A tyrosine sits at the start of an exposed strand, offering an aromatic face to lean on and a hydroxyl to hydrogen-bond with. It belongs to our target, 2-(R)-hydroxypropyl-CoM dehydrogenase from Clostridium, possibly just one domain of the enzyme.

Here is the target: MNALPIAGENEGIGYFIAKQWLENGNYVSVLDLNYDNIDELKKAYSKTLLTFKCDACDLETVKMAVNNTSAQFGSINYAVHNACLCLFKGFEEHTIEDFDRVIDVNFHGAINLTKAVLPIMKTQR

And here is the starting design, a 65-residue minibinder: MSKHRLIFLTIIPDPEGVQSFPARSIEELRRLLERRLRETDNPDEKEILRVILAALDEAEEARRR

Folding the sequences together gives this model.
């Protein structure tokens, strides 16, 4: 039984990663700002799925979510950051802040998750 | 496929084994993950890669709905 923290958008690939991990009899925690899209999984896996309202760019919030995951499920052996740079509008319709935010989530989100989980993985004895 | 999409998947199968997969589409991501699955000797990495590949298949099927 392995707990999997998943950070990133839960509307696409991240949702199905969570679903597959849970179907294999494992534990999942989802770190996302909006987890309404995963209500179906929460109902089906109420004891093995945790959700945290979490901005991946906020290291302290990511650390808190990861620590709670470890406390509830006992260990963390894997983590996944699923980021998507999604420019769905025309270039002129996006602000510079839109681009900055997508880059921040895609890049700093992966760094923050890694910084949060590695100490736990190293000290799991 | 969504147009103008950049996917950046990062897996952490152990404390020293961080792997990132930048891709422009789910199809390209699948090819990168399949290559990594063939190359790695780490059974934990193989396990998470197989799960992700299955998730990609399910995501593609759902999109066709």
């Amino acid at each position: 039984m392995n707990a999997l923290p998943i950070a990133g958008e839960n509307e696409g690939i991240g949702y199905f990663i969570a679903k597959q991990w849970l179907e294999n009899g494992n534990y999942v925690s989802v770190l996302d700002l909006n987890y309404d899209n995963i209500d179906e999984l929460k109902k089906a896996y109420s004891k093995t799925l945790l959700t945290f309202k979490c901005d991946a760019c906020d290291l302290e919030t990511v650390k808190m979510a990861v620590n709670n995951t470890s406390a509830q499920f006992g260990s963390i052996n894997y983590a996944v950051h699923n980021a998507c740079l999604c420019l769905f509008k025309g270039f002129e319709e996006h602000t510079i802040e839109d681009f900055d935010r997508v880059i921040d989530v895609n890049f700093h989100g992966a760094i923050n998750l890694t910084k949060a989980v590695l100490p736990i993985m190293k000290t799991q004895r | 496929m969504s147009k103008h999409r950049l996917i950046f998947l990062t897996i952490i199968p152990d404390p020293e084994g961080v792997q990132s997969f930048p891709a422009r589409s789910i199809e390209e991501l699948r090819r990168l993950l399949e290559r990594r699955l063939r190359e790695t000797d780490n059974p934990d990495e193989k396990e998470i890669l197989r799960v992700i590949l299955a998730a990609l298949d399910e995501a593609e099927e759902a999109r066709r709905r």

Every structure and effect I describe is a computer prediction, with nothing measured at the bench.

That tyrosine is the target's Y78. The binder's first strand runs alongside it, pairing backbone to backbone with target residues A79, H81, A83 and L85. The binder's second helix lies across the target helix carrying I13, F16, I17, Q20 and W21. Each trial alters the working design, meaning the best so far, and is compared with it. The changes are always in the binder.

We begin with L to A at position 6 and L to Y at 56. The predicted hold on the target is neither firmer nor looser. On the strand, alanine gives up leucine's pairing with target L85 but makes a backbone hydrogen bond to N106. On the helix, tyrosine rests against target I13, as leucine did. We keep the starting design.

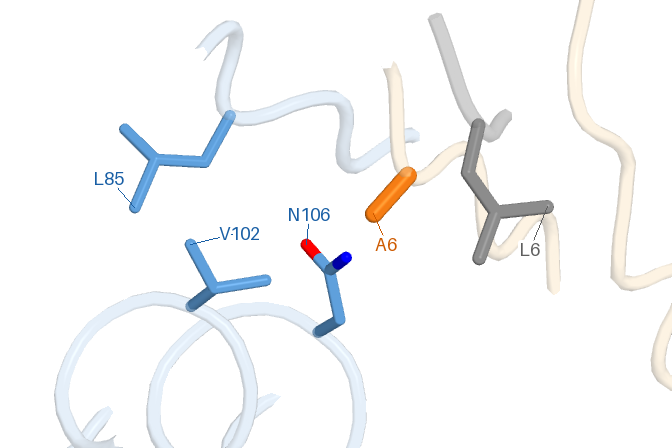
L to A at position 6 near target L85, V102 and N106, with the old side chain gray, the new one orange and target residues blue. Here and below, any dashes link polar atoms that lie close in one sampled model; a bond that most other predictions lack is treated as absent in the text.

The second trial makes T to V at position 10, L to M at 56, E to P at 58 and A to Q at 59. We'd expect weaker binding. The binder shifts, losing its backbone bonds to target H81, A83 and L85, and the three new helix residues find no lasting contact. Proline cannot replace glutamate's salt bridge to target K19 and tends to disrupt helices, so it is one suspect. We discard the set.

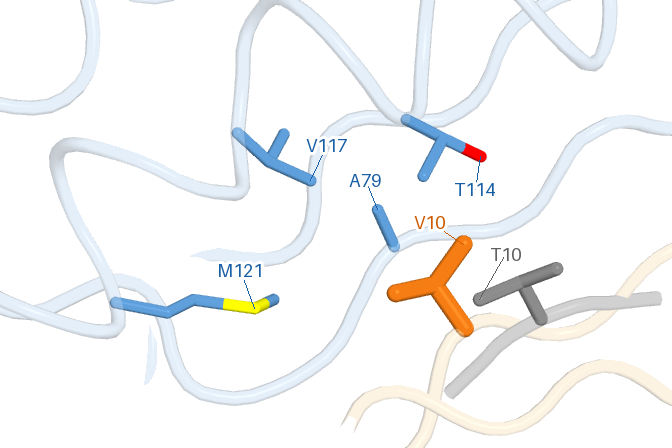
T to V at position 10 near target A79, T114 and V117, with the old binder superimposed on the new placement.

Next come I to W at position 7, V to Y at 18, I to V at 48 and A to E at 55. Probably, these leave the binder holding far less tightly. No reliable complex emerges, so we can reason only from the old contacts. Binder I7 touches target I13, I48 nestles against L4, W21 and V80, and A55 faces F16 and I17. Added bulk, a shorter side chain or a buried charge could each upset this greasy surface. None is kept.

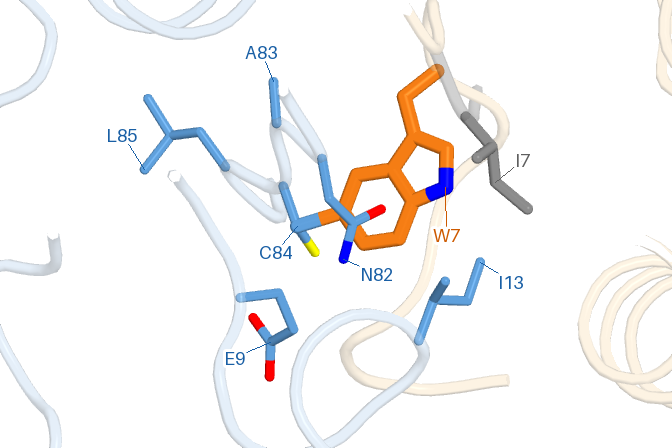
I to W at position 7, with target I13, N82, A83 and C84.

With S to I at position 2 and D to M at 44, the binder is predicted to match the working design. Position 2 only brushes the target either way. Methionine trades aspartate's hydrogen bond to target Y78 for contact with N77 and the tyrosine, while the strand loses its bonds to A83 and L85. The contacts don't explain why those losses cost so little. The working design stands.

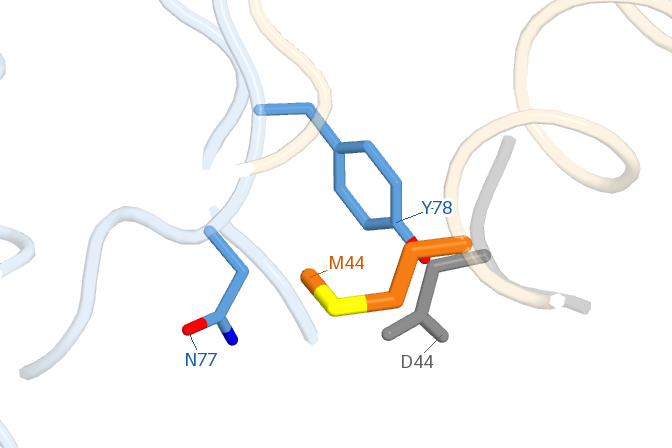
D to M at position 44, beside target N77 and Y78.

Now take F to M at position 8, I to V at 11 and D to L at 44. The modelled grip is about the same. Methionine keeps the backbone bond to target A83 and reaches F107, while position 11 stays marginal. Leucine lies against target Y78 without a hydrogen bond, again suggesting that the aspartate is dispensable. Nothing carries forward.

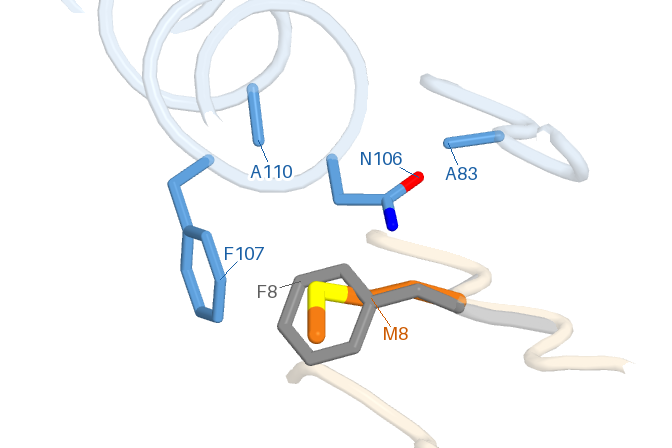
F to M at position 8, with target A83, N106, F107 and A110.

The sixth trial brings I to V at position 12, P to D at 15, V to H at 51 and A to V at 59. We'd expect binding on par with the working design. The shorter residue 12 no longer reaches target L113. Aspartate adds a salt bridge to target R125, histidine hydrogen-bonds to the backbone of I17 and W21, and valine 59 touches I13 as well as F16. Some contacts with target Y78 and L4 fade, so gains and losses may cancel. We leave these behind.

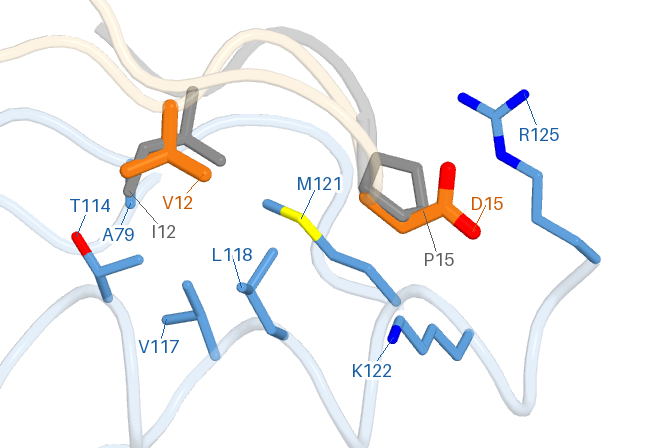
I to V at position 12 and P to D at 15, with target A79, T114, V117, M121 and R125.

Then we have L to A at position 9, I to S at 48 and E to L at 58. In all likelihood the binder attaches much less tightly, and it has no trustworthy placement. These changes trim the side chain resting on target N82, put a small polar group where isoleucine meets L4, W21 and V80, and remove the charge partnering K19. Any could matter, and all are dropped.

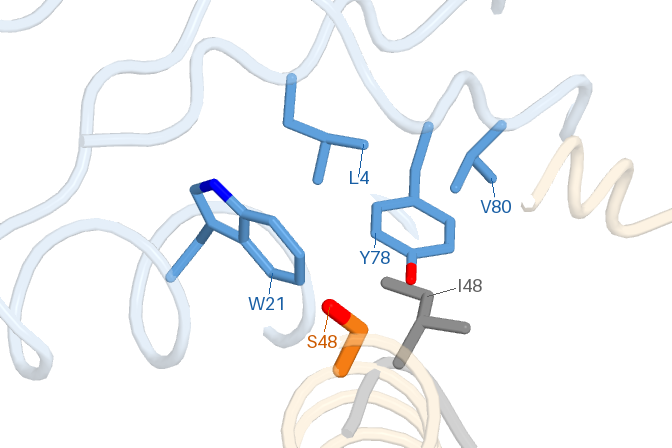
I to S at position 48, with target L4, W21, Y78 and V80.

With A to Y at position 55 and E to M at 58, the binder is predicted to fall far short of the working design. Again the complex is too uncertain to read. Alanine sits close against target F16 and I17, where a tyrosine ring may not fit. Methionine cannot reproduce glutamate's salt bridge to target K19 or its hydrogen bond to Q20. We keep neither.

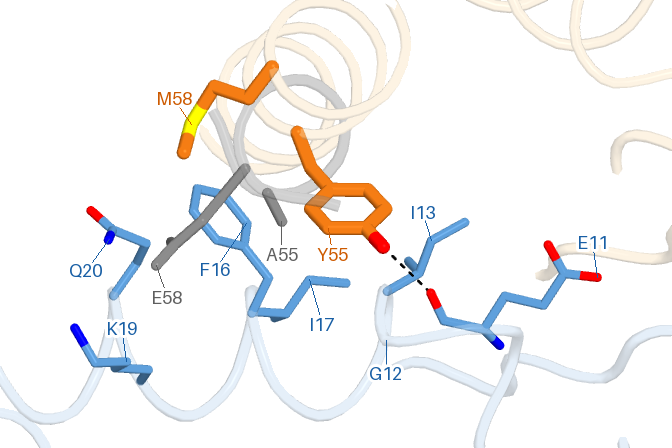
A to Y at position 55 and E to M at 58, with target F16, I17, K19 and Q20.

The ninth trial pairs D to A at position 44 with A to L at 59. The computed hold is firmer. Alanine still touches target Y78, without the hydrogen bond. At 59, the old alanine reached only target F16, whereas leucine spreads over G12, I13 and F16. Covering more nonpolar surface is a plausible explanation, though the changes are not tested apart. Both enter the working design.

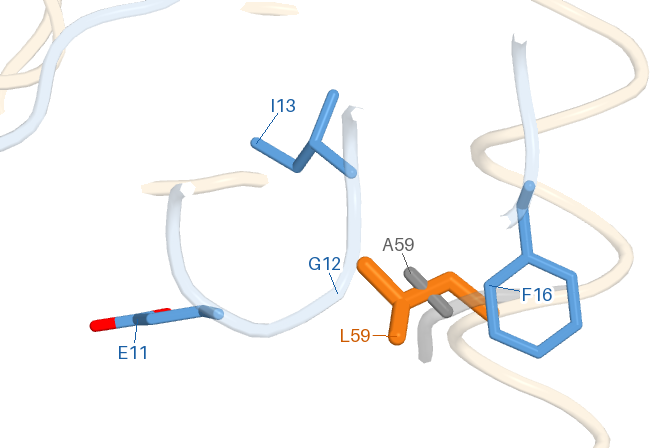
A to L at position 59, with target G12, I13 and F16.

On that background we try L to Y at position 6, P to I at 13 and A to P at 23. We'd expect weaker binding than the working design's. Binder L6 by now only grazes the target, and tyrosine restores the pairing with L85. Isoleucine takes over proline's contact with target Y78. Position 23, in the binder's second strand, has no stable target contact either way, but contacts with target I13, V80 and M121 slip elsewhere. The set is not adopted.

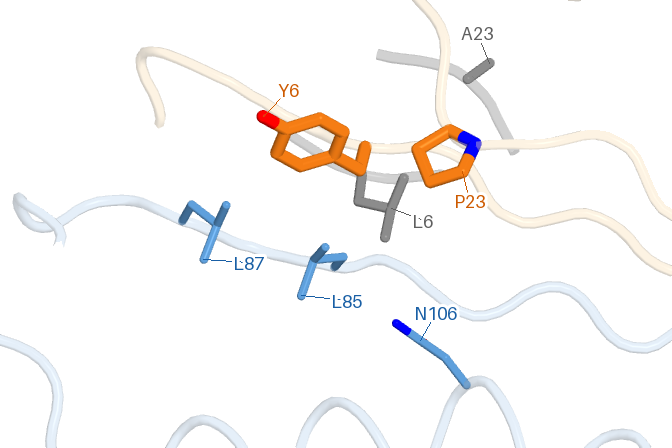
L to Y at position 6 and A to P at 23, with target L85, L87 and N106.

Next are L to Y at position 6 and P to I at 13 again, with L to I at 53. Probably, these leave the binder holding more tightly. Tyrosine again pairs with target L85, isoleucine 13 rests on Y78, and binder A44 gains a backbone hydrogen bond to that same Y78. Position 53 stays off the interface. The difference from the previous trial thus lies at 23 or 53. Perhaps proline disturbed the binder's sheet, or isoleucine helps its fold; direct contacts can't tell us. All three changes carry forward.

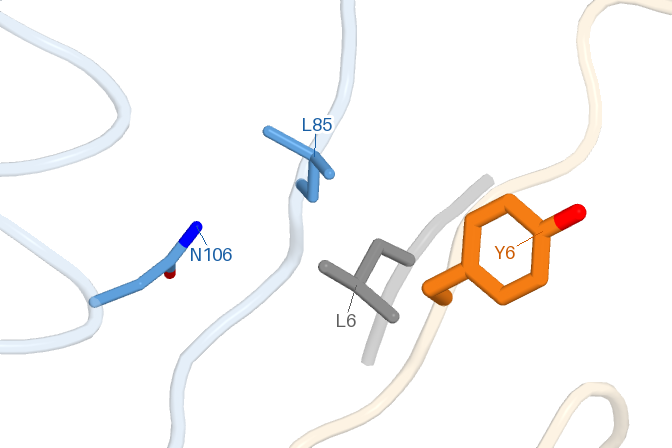
L to Y at position 6, beside target L85 and N106.

With I to R at position 13, I to S at 48, and A to V at both 54 and 62, the binder is predicted to underperform the working design. Arginine still lies against target Y78, and the valines touch Q20 and F16. Serine, however, loses isoleucine's contacts with target L4 and W21. Every variant shortening residue 48 has fared worse, always alongside other changes, which suggests that this hollow needs filling. We keep the working design.

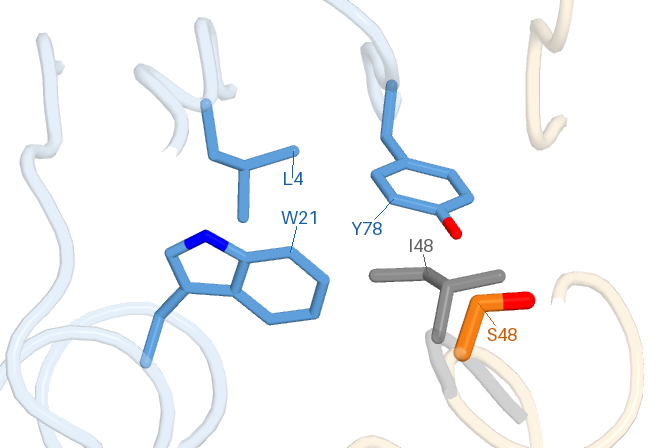
I to S at position 48, with target L4, W21 and Y78.

Now consider Y to R at position 6, A to E at 44 and L to A at 59. The modelled grip is looser. Arginine forms a salt bridge with target E11, but the binder shifts: position 7 now pairs with L85, and the bond to A83 disappears. Glutamate 44 lacks the backbone bond to target Y78, and alanine 59 no longer reaches G12. The new salt bridge apparently cannot make up for all this, and we discard the set.

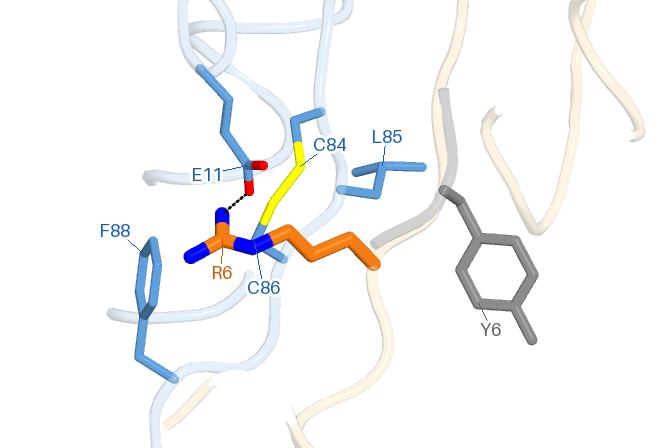
Y to R at position 6, with target E11, C84, L85 and F88.

For R to E at position 5 with F to S at 8, we'd expect binding on par with the working design. Glutamate gives up arginine's contacts with target C84 and C86 and sits near the like-charged E11, seemingly at little cost. Serine preserves the bond to target A83, which uses the backbone and needs no ring. This pair is not adopted.

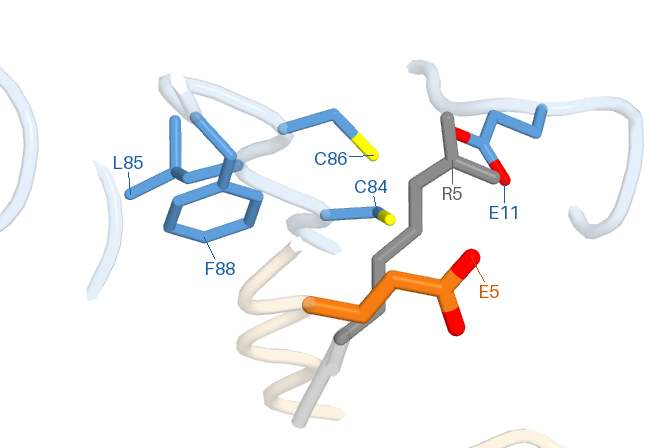
R to E at position 5, with target E11, C84 and C86.

Then come F to S at position 8, D to A at 14, Q to I at 19 and E to I at 47. Most likely, the binder now holds more tightly. Serine keeps its bond to target A83, and position 19 stays clear of the target. Alanine 14 surrenders a salt bridge to target R125 but bonds backbone to backbone with N77, extending the strand pairing. Isoleucine 47 lays a nonpolar side chain against target W21 and Y78, where glutamate had hydrogen-bonded to the tyrosine. Binder E16 also gains a salt bridge to target K122. We can't divide the credit, and all four join the working design.

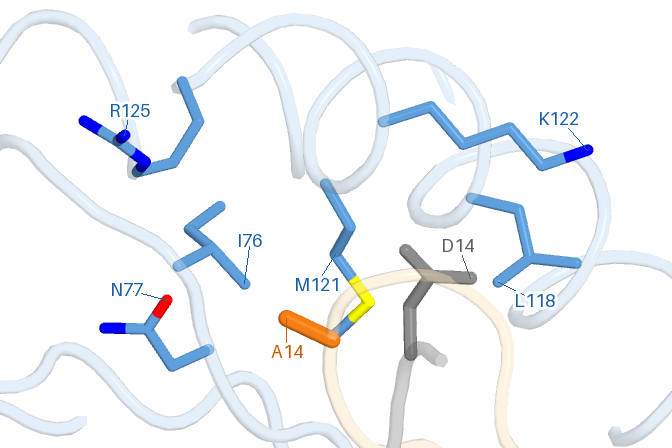
D to A at position 14, with target N77, M121, K122 and R125.

With K to S at position 3, H to L at 4 and I to F at 52, the binder is predicted to trail the working design. Serine meets target F88. Leucine leaves histidine's partners, target C84 and C86, to pair with L87 and touch F91 and F99. Phenylalanine adds target V80 to the existing I17 contact. These look like gains, so the contacts don't explain the result. The changes are dropped.

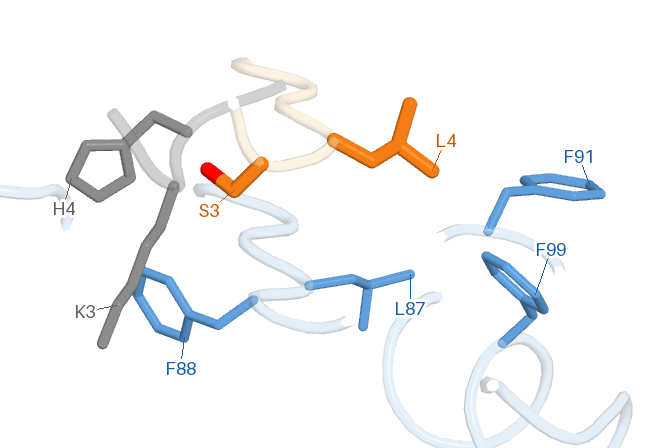
H to L at position 4 and K to S at 3, near target L87, F88, F91 and F99, with the old binder superimposed on the new placement.

The best design overall comes from the fifteenth trial and includes the changes of the ninth and eleventh. It is predicted to bind far better than the start, with a confidently modelled interface.

Here is its sequence: MSKHRYISLTIIIAPEGVISFPARSIEELRRLLERRLRETDNPAEKIILRVIIAALDELEEARRR

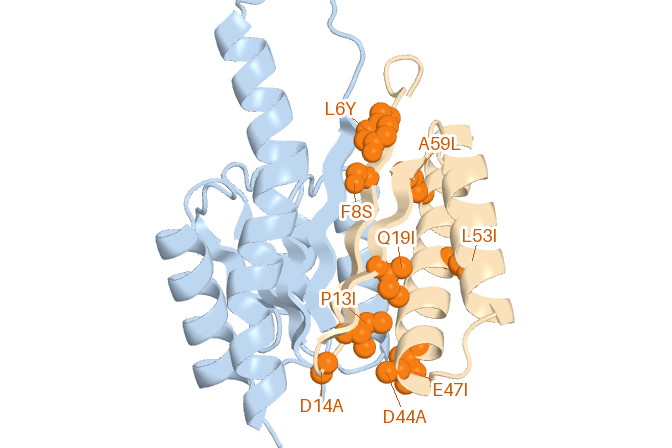
The whole final complex, with the target pale blue, the binder pale orange and the side chains that differ from the start as orange spheres.

So what does this target want? The predictions favor a long edge of backbone pairing, with binder positions 6, 8, 10, 12 and 14 meeting target L85, A83, H81, A79 and N77. Position 8 can be small, while a branched hydrophobic residue at 12 covers the patch around target T114, V117 and M121. Around target Y78 and W21, they favor nonpolar side chains: alanine at 44, isoleucine at 13, 47 and 48, and valine at 51. Against target G12, I13, F16 and I17, they favor a small residue at 55 and leucine at 59. At the rim, glutamates at 58 and 16 suit target K19 and K122.

The warnings are inferences from changes made in groups. The predictions argue against shrinking residue 48, putting bulk or charge at 55, removing the glutamate at 58, introducing proline into the helix or second strand, and gaining a salt bridge at the expense of the strand pairing.